# Mutating a minibinder against acyl carrier protein 2

The target was acyl carrier protein 2 (modular protein) from Cupriavidus oxalaticus.

Target sequence: MPPMVPLTVPPMAPSRPRPDGRGASLVTDSIKLVGMAMTHDEIFARIAAVLQDSFEIDADRIRPEARLYEDLDIDSIDAVDLLVKLKPMLDKPLKPEQFKSVRTIEDVVQALALLIDSDSAATA

Starting binder sequence: MTEEELRKEIEKLLEELSEKAEKVGGGPFLSRRISSISDYLPKIEKSSENRKEALALLIIFLENMIEEAEEEIKELEA

Predicted structure:
Amino acid sequence: MPPMVPLTVPPMAPSRPRPDGRGASLVTDSIKLVGMAMTHDEIFARIAAVLQDSFEIDADRIRPEARLYEDLDIDSIDAVDLLVKLKPMLDKPLKPEQFKSVRTIEDVVQALALLIDSDSAATA
Amino acid sequence: MTEEELRKEIEKLLEELSEKAEKVGGGPFLSRRISSISDYLPKIEKSSENRKEALALLIIFLENMIEEAEEEIKELEA
Repeated sequence: MPPMVPLTVPPMAPSRPRPDGRGASLVTDSIKLVGMAMTHDEIFARIAAVLQDSFEIDADRIRPEARLYEDLDIDSIDAVDLLVKLKPMLDKPLKPEQFKSVRTIEDVVQALALLIDSDSAATA
Repeated sequence: MTEEELRKEIEKLLEELSEKAEKVGGGPFLSRRISSISDYLPKIEKSSENRKEALALLIIFLENMIEEAEEEIKELEA
């Protein structure tokens, strides 16, 4: 029976009236997608949007394990065009050697994540 | 590499890929991909941005295609 009395009270201060939480919305306005730490899912979603908009590939075919050439009929031309179209979401040049082993959508995601992450770490 | 050097490398790789395509008997398939790349090169020249990046990416994908063709040749020789 004792647990109800002492434990119901401790964190009654869930409402910290600290404006710090509101500062997060200001940070969001100041922060563009450029140079942000994008998650795997966010990068994948951007790739999927280009595949659907520019290559008219059905969303249900767009999976991380889908092979660009064998599964999606994306040849080398389309792959280049895809990556060039994704460049504006970055504020940095593409590094072609990071895409050397790209065969699947997951490979594109990983290559872009490495590019974004390496520049975040080496902003100096 | 200059754009001219990159284009020469692409033409070299296309010729190599065409040779390997004849060996594997996949002429229509690989010939279509090779023709698509040849048609794409002039479109890169029209682009004012990212030309070197696009050419460099194309080289990498051509090298991948050549490796795949080489694996098919090995299967035929086995």

Every structure and effect on binding described here was predicted by computation, not measured.

## E53N+L57M

The first variant changed E53 and L57 in the binder's third helix. Neither had dependable contacts, because the starting design could not be placed reliably on the target. The pair was predicted to destabilize the complex. Placement stayed uncertain, leaving no structural explanation. The starting design remained the template, the best design so far, on which the next variant was built.

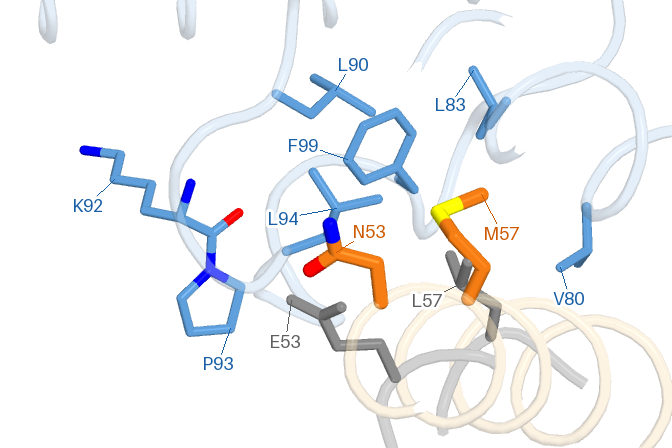
L57M and E53N near target V80, L83, L94 and F99, with old side chains gray, new ones orange and target residues blue. Here and below, any dashes link polar atoms that lie close in one sampled model; the description keeps to bonds found in a majority of the models.

## E68I

Binder E68, farther along helix 3, also had no reliable partners. Isoleucine there was predicted to stabilize the complex and entered the template. The binder now took a defined position, with I68 against target Y69 and R103. A hydrophobic side chain probably suited the tyrosine ring and arginine's carbon chain.

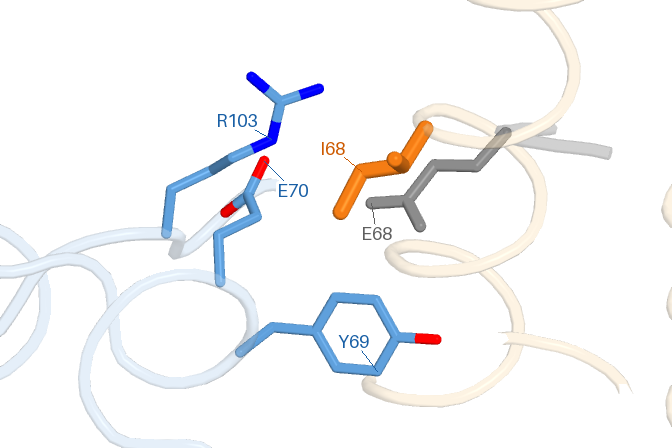
E68I with target Y69, E70 and R103.

## F29L

In binder helix 2, F29 rested against target Y69. Replacing it with leucine gave a predicted stabilization, and the mutation was kept. L29 only grazed Y69, so added contact did not explain the gain; perhaps the smaller side chain was easier to accommodate.

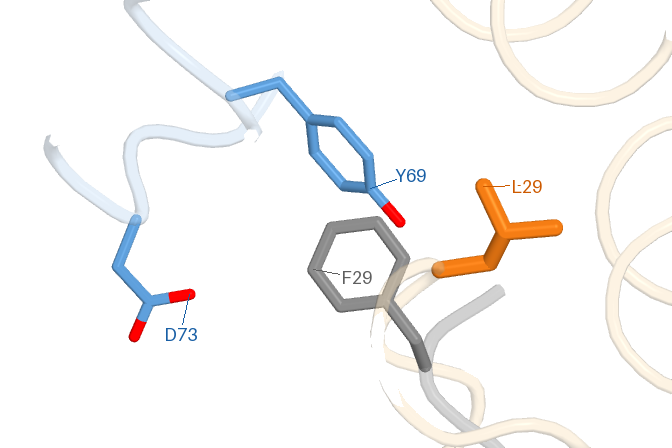
F29L beside target Y69 and D73.

## R33A+I60Y

Binder R33 formed a salt bridge with target D73, while I60 lay against target P96 and F99. This variant was predicted to destabilize the complex greatly and was discarded. The binder no longer had a reliable placement. Losing the charge pair or crowding position 60 with tyrosine could each have been responsible.

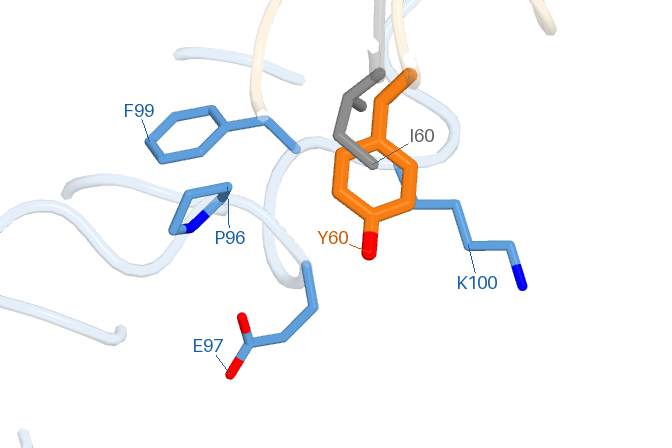
I60Y among target P96, E97, F99 and K100.

## R33E+S35R+A54K

On the binder, R33 paired with target D73, S35 had no steady partner, and A54 brushed target V80. Together, the mutations were predicted to stabilize the complex, and all three were carried forward.

E33 hydrogen-bonded to target S76, including its backbone, despite the nearby negative charge of target D75. K54 lay along target V80 and V84, R35 remained unengaged, and binder S36 gained a hydrogen bond to target D75. The new bonds and lysine's long carbon chain may have outweighed the lost salt bridge.

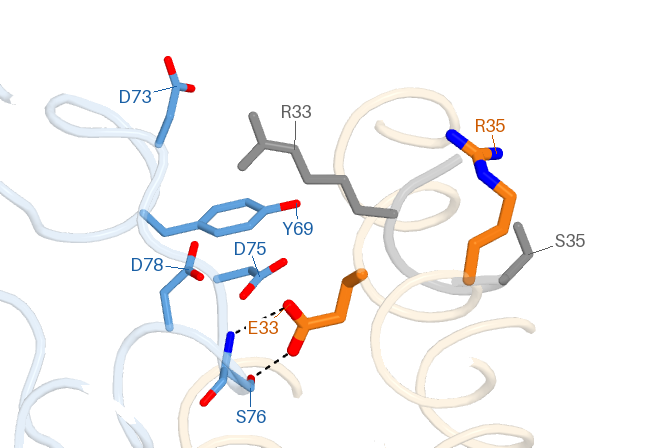
R33E and S35R with target D73, D75, S76 and D78.

## L30A+I37V+Y40F

Binder L30 touched target Y69, and binder I37 and Y40 both met target I77. Predicted stability was essentially unchanged, so the template stayed. A30 lost its contact, whereas V37 and F40 still reached I77. Unless the effects cancelled, neither the leucine contact nor the tyrosine hydroxyl mattered much.

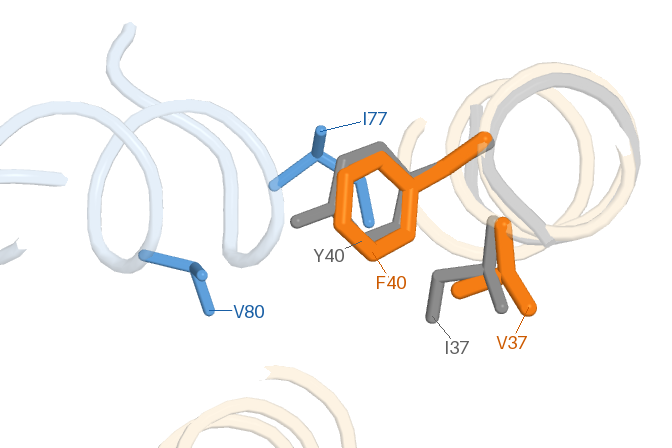
Y40F and I37V near target I77 and V80.

## E53V

Binder E53 touched target K87 and L94, making a salt bridge to the former and a hydrogen bond to the latter's backbone. Valine was predicted to leave stability about the same and was not adopted. It retained only packing against L94. Polar groups pay a price for shedding water, so glutamate's bonds may have offered little net benefit.

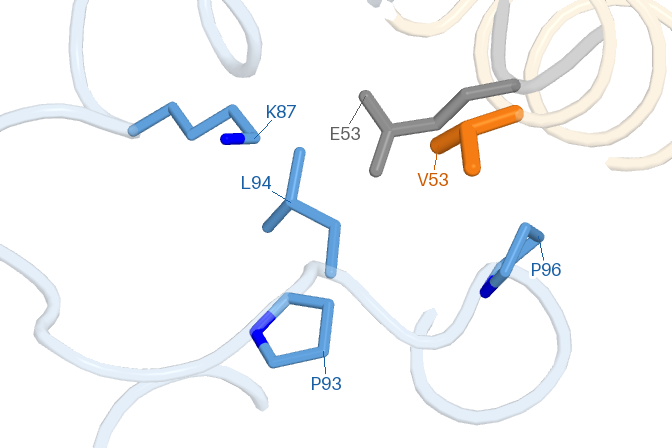
E53V with target K87, L94 and P96.

## L30N+L57A

Binder L30 lay against target Y69, and L57 spanned target V80, L83 and P96. A large predicted destabilization ruled this variant out. N30 had no steady contact, A57 no longer reached P96, and the binder shifted. Since the position 30 contact had earlier seemed dispensable, shrinking L57 within its hydrophobic patch was the likelier cause.

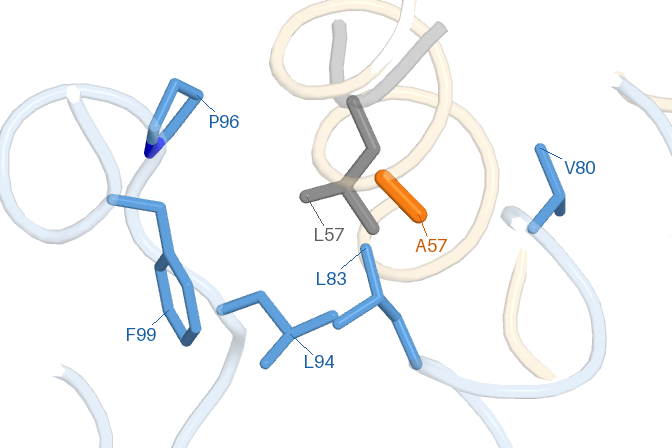
L57A among target V80, L83, P96 and F99.

## E53L+M65H

Binder E53 still bonded to target K87 and L94, while M65 leaned on target Y69. The combination was predicted to stabilize the complex and became the template. L53 contacted target K87, L94 and P96, and H65 kept Y69 while adding a hydrogen bond to target S76. Leucine's reach beyond that of valine may have helped, though histidine could equally have supplied the gain.

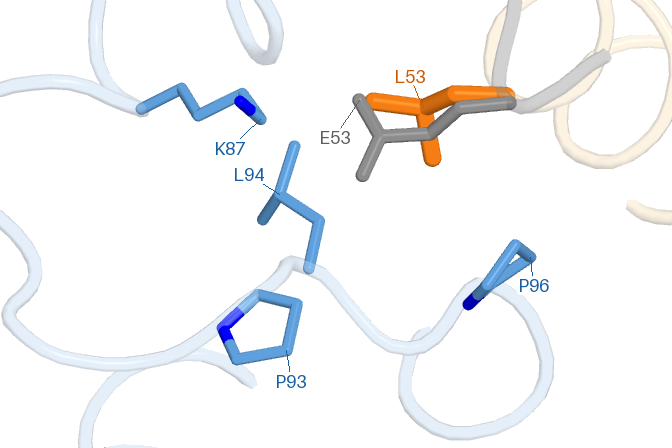
E53L beside target K87, L94 and P96.

## I60V+F61G

Binder I60 contacted target P96, E97, F99 and K100, and F61 covered target S76, A79 and V80. Shrinking both was predicted to stabilize the complex, and both mutations were retained.

V60 kept all those partners except E97, while G61 only skimmed target Y69 and S76. Binder R32 traded a salt bridge with target D73 for one with D75 and a hydrogen bond to the D73 backbone. Glycine usually weakens helices, but removing bulk may have let the surfaces settle together.

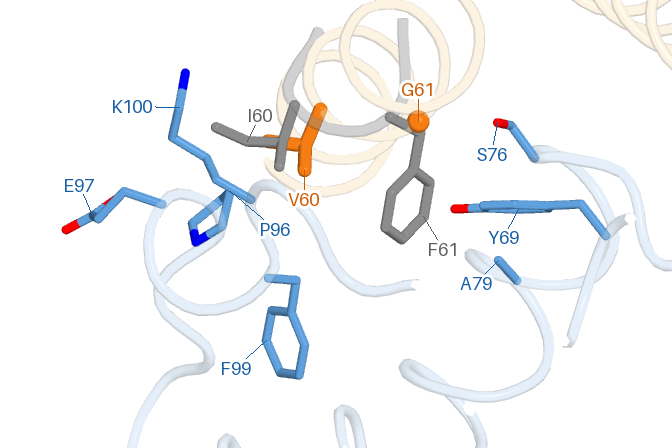
I60V and F61G with target Y69, S76, A79, P96 and F99.

## S36R+G61F+E67R

Binder S36 and E67 hydrogen-bonded to target D75 and S101, respectively, and G61 made only glancing contacts. The variant was predicted to destabilize the complex and was dropped. R36 formed a salt bridge with D75, F61 met target A79, V80 and L83, and R67 bonded to the backbone of target K100. Binder R32 lost contacts, however, suggesting that the larger side chains disturbed the surrounding fit.

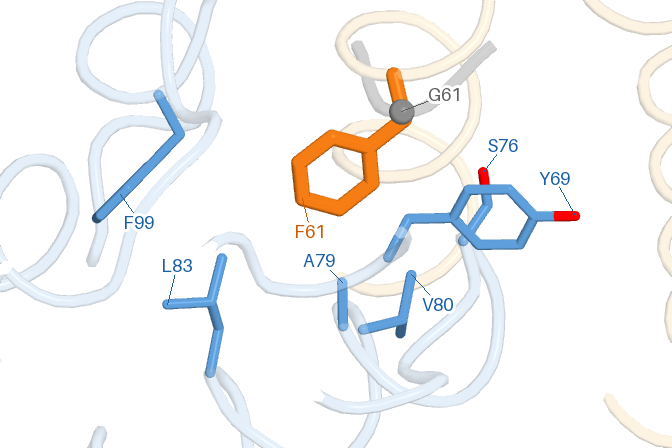
G61F near target S76, A79, V80 and L83.

## H65D

Binder H65 sat against target Y69. Aspartate alone was predicted to destabilize the complex strongly, so histidine stayed. D65 scarcely reached target Y69 and S76, and binder R32 lost contacts with target D73 and D75. A short, charged side chain probably covered the ring poorly and was unwelcome near this acidic surface.

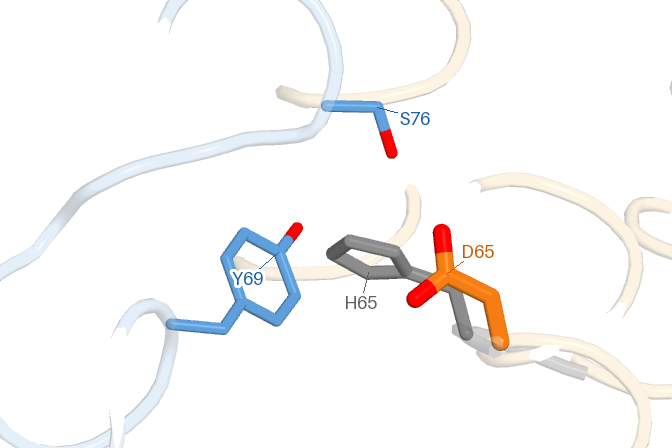
H65D with target Y69 and S76.

## N50Y+K54F

N50, in a binder loop, grazed target K87, while K54 lay across target V80 and V84. Introducing the two aromatic residues brought a large predicted destabilization, and neither was kept. Y50 gained no contact, F54 reached only V80, and binder L53 and L57 each lost a partner. A rigid ring may have fitted less well than flexible lysine.

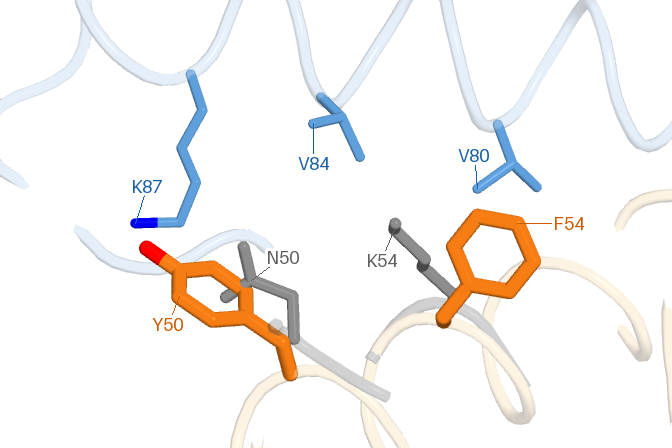
K54F and N50Y beside target V80, V84 and K87.

## S18L+Y40M

S18, in binder helix 1, had no steady target contact, and Y40 touched target I77. These mutations were predicted to destabilize the complex, leaving the template unchanged. L18 remained unengaged and M40 still met I77, so the contacts explained little. Position 40 might prefer a ring, as phenylalanine had been tolerated.

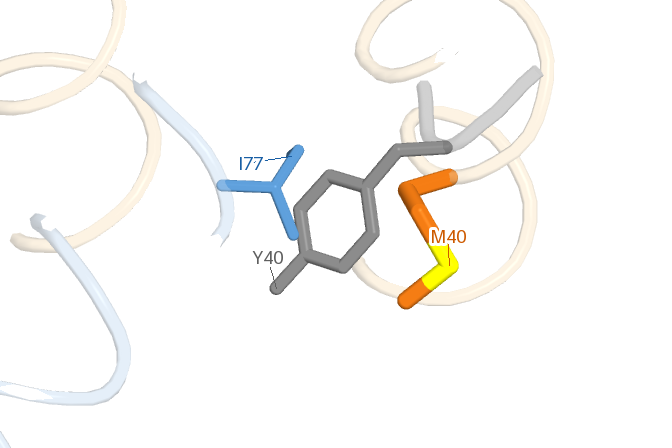
Y40M next to target I77.

## L29Y+E71S

By now binder L29 contacted target Y69 and E70, and E71 formed a salt bridge with target R103. The variant was predicted to destabilize the complex severely and was set aside. Y29 kept only Y69, S71 had no steady partner, and binder R32 lost its bridge to target D75. Either the missing charge pairs or a returning ring at position 29 could have been costly.

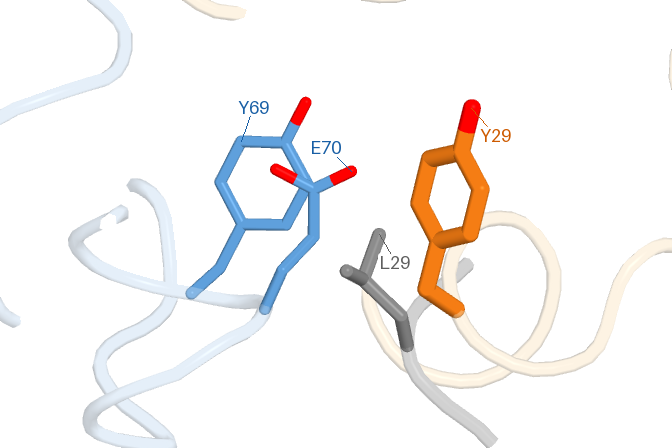
L29Y with target Y69 and E70.

## R32I+L53F

Binder R32 made salt bridges with target D75 and D78 and bonded to the D73 backbone; binder L53 touched target K87, L94 and P96. Strong destabilization was predicted, and the template stood. I32 lost all steady contact, although F53 added target L83 and V84. The extra packing apparently could not replace arginine's polar network.

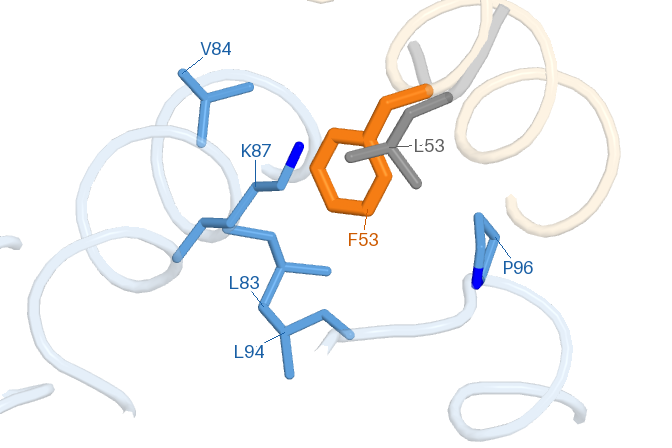
L53F among target L83, V84, K87, L94 and P96.

## L29I+H65E

Binder L29 and H65 both contacted target Y69, with L29 also reaching target E70. Mutating them was predicted to destabilize the complex greatly, and neither change was kept. I29 lost steady contact, E65 still touched Y69, and binder R32 lost both salt bridges. As with H65D, negative charge at position 65 was a plausible cause, though isoleucine may have contributed.

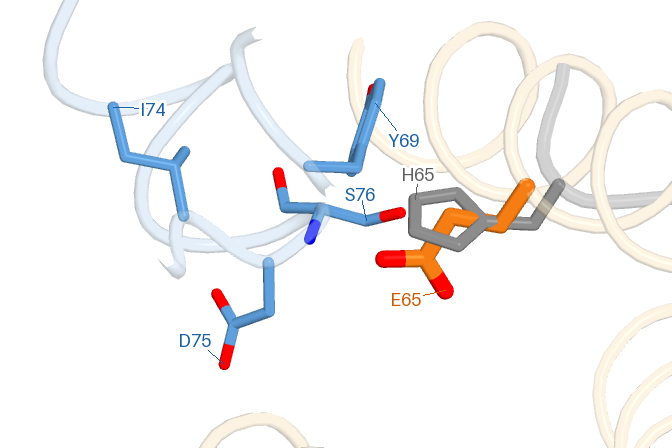
H65E near target Y69, D75 and S76.

## The final design

The best design was the template established by I60V+F61G. It carried F29L+R33E+S35R+E53L+A54K+I60V+F61G+M65H+I68 in place of E68, and was predicted to form a far more stable complex than the start, with a confidently modelled interface.

Final binder sequence: MTEEELRKEIEKLLEELSEKAEKVGGGPLLSREIRSISDYLPKIEKSSENRKLKLALLIVGLENHIEIAEEEIKELEA

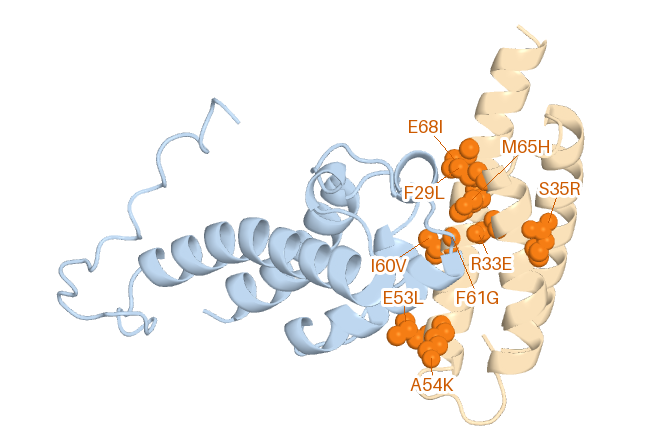
The final complex, with the target pale blue, the binder pale orange and side chains that differ from the start as orange spheres.

## What this target wants from a binder

Along binder helix 3, the predictions favored hydrophobic packing: I68 against target Y69 and R103, and L53, L57, V60 and the carbon chain of K54 across the target surface around V80, L83 and P96. They also favored binder L29 and H65 beside target Y69, and small side chains at binder positions 60 and 61, tested together.

Polar contacts completed the modelled interface. Binder R32 supplied positive charge to target D75 and D78, while binder E33 and S36 hydrogen-bonded to target S76 and D75. Binder N64 and E67 bonded to target S101, and binder E71 paired with target R103.

The predictions argued most directly against acidic residues at binder position 65 and phenylalanine at 29. Combined mutations also suggested avoiding rings at 54, 60 and 61, a shortened L57, and the loss of charge at 32 or 71.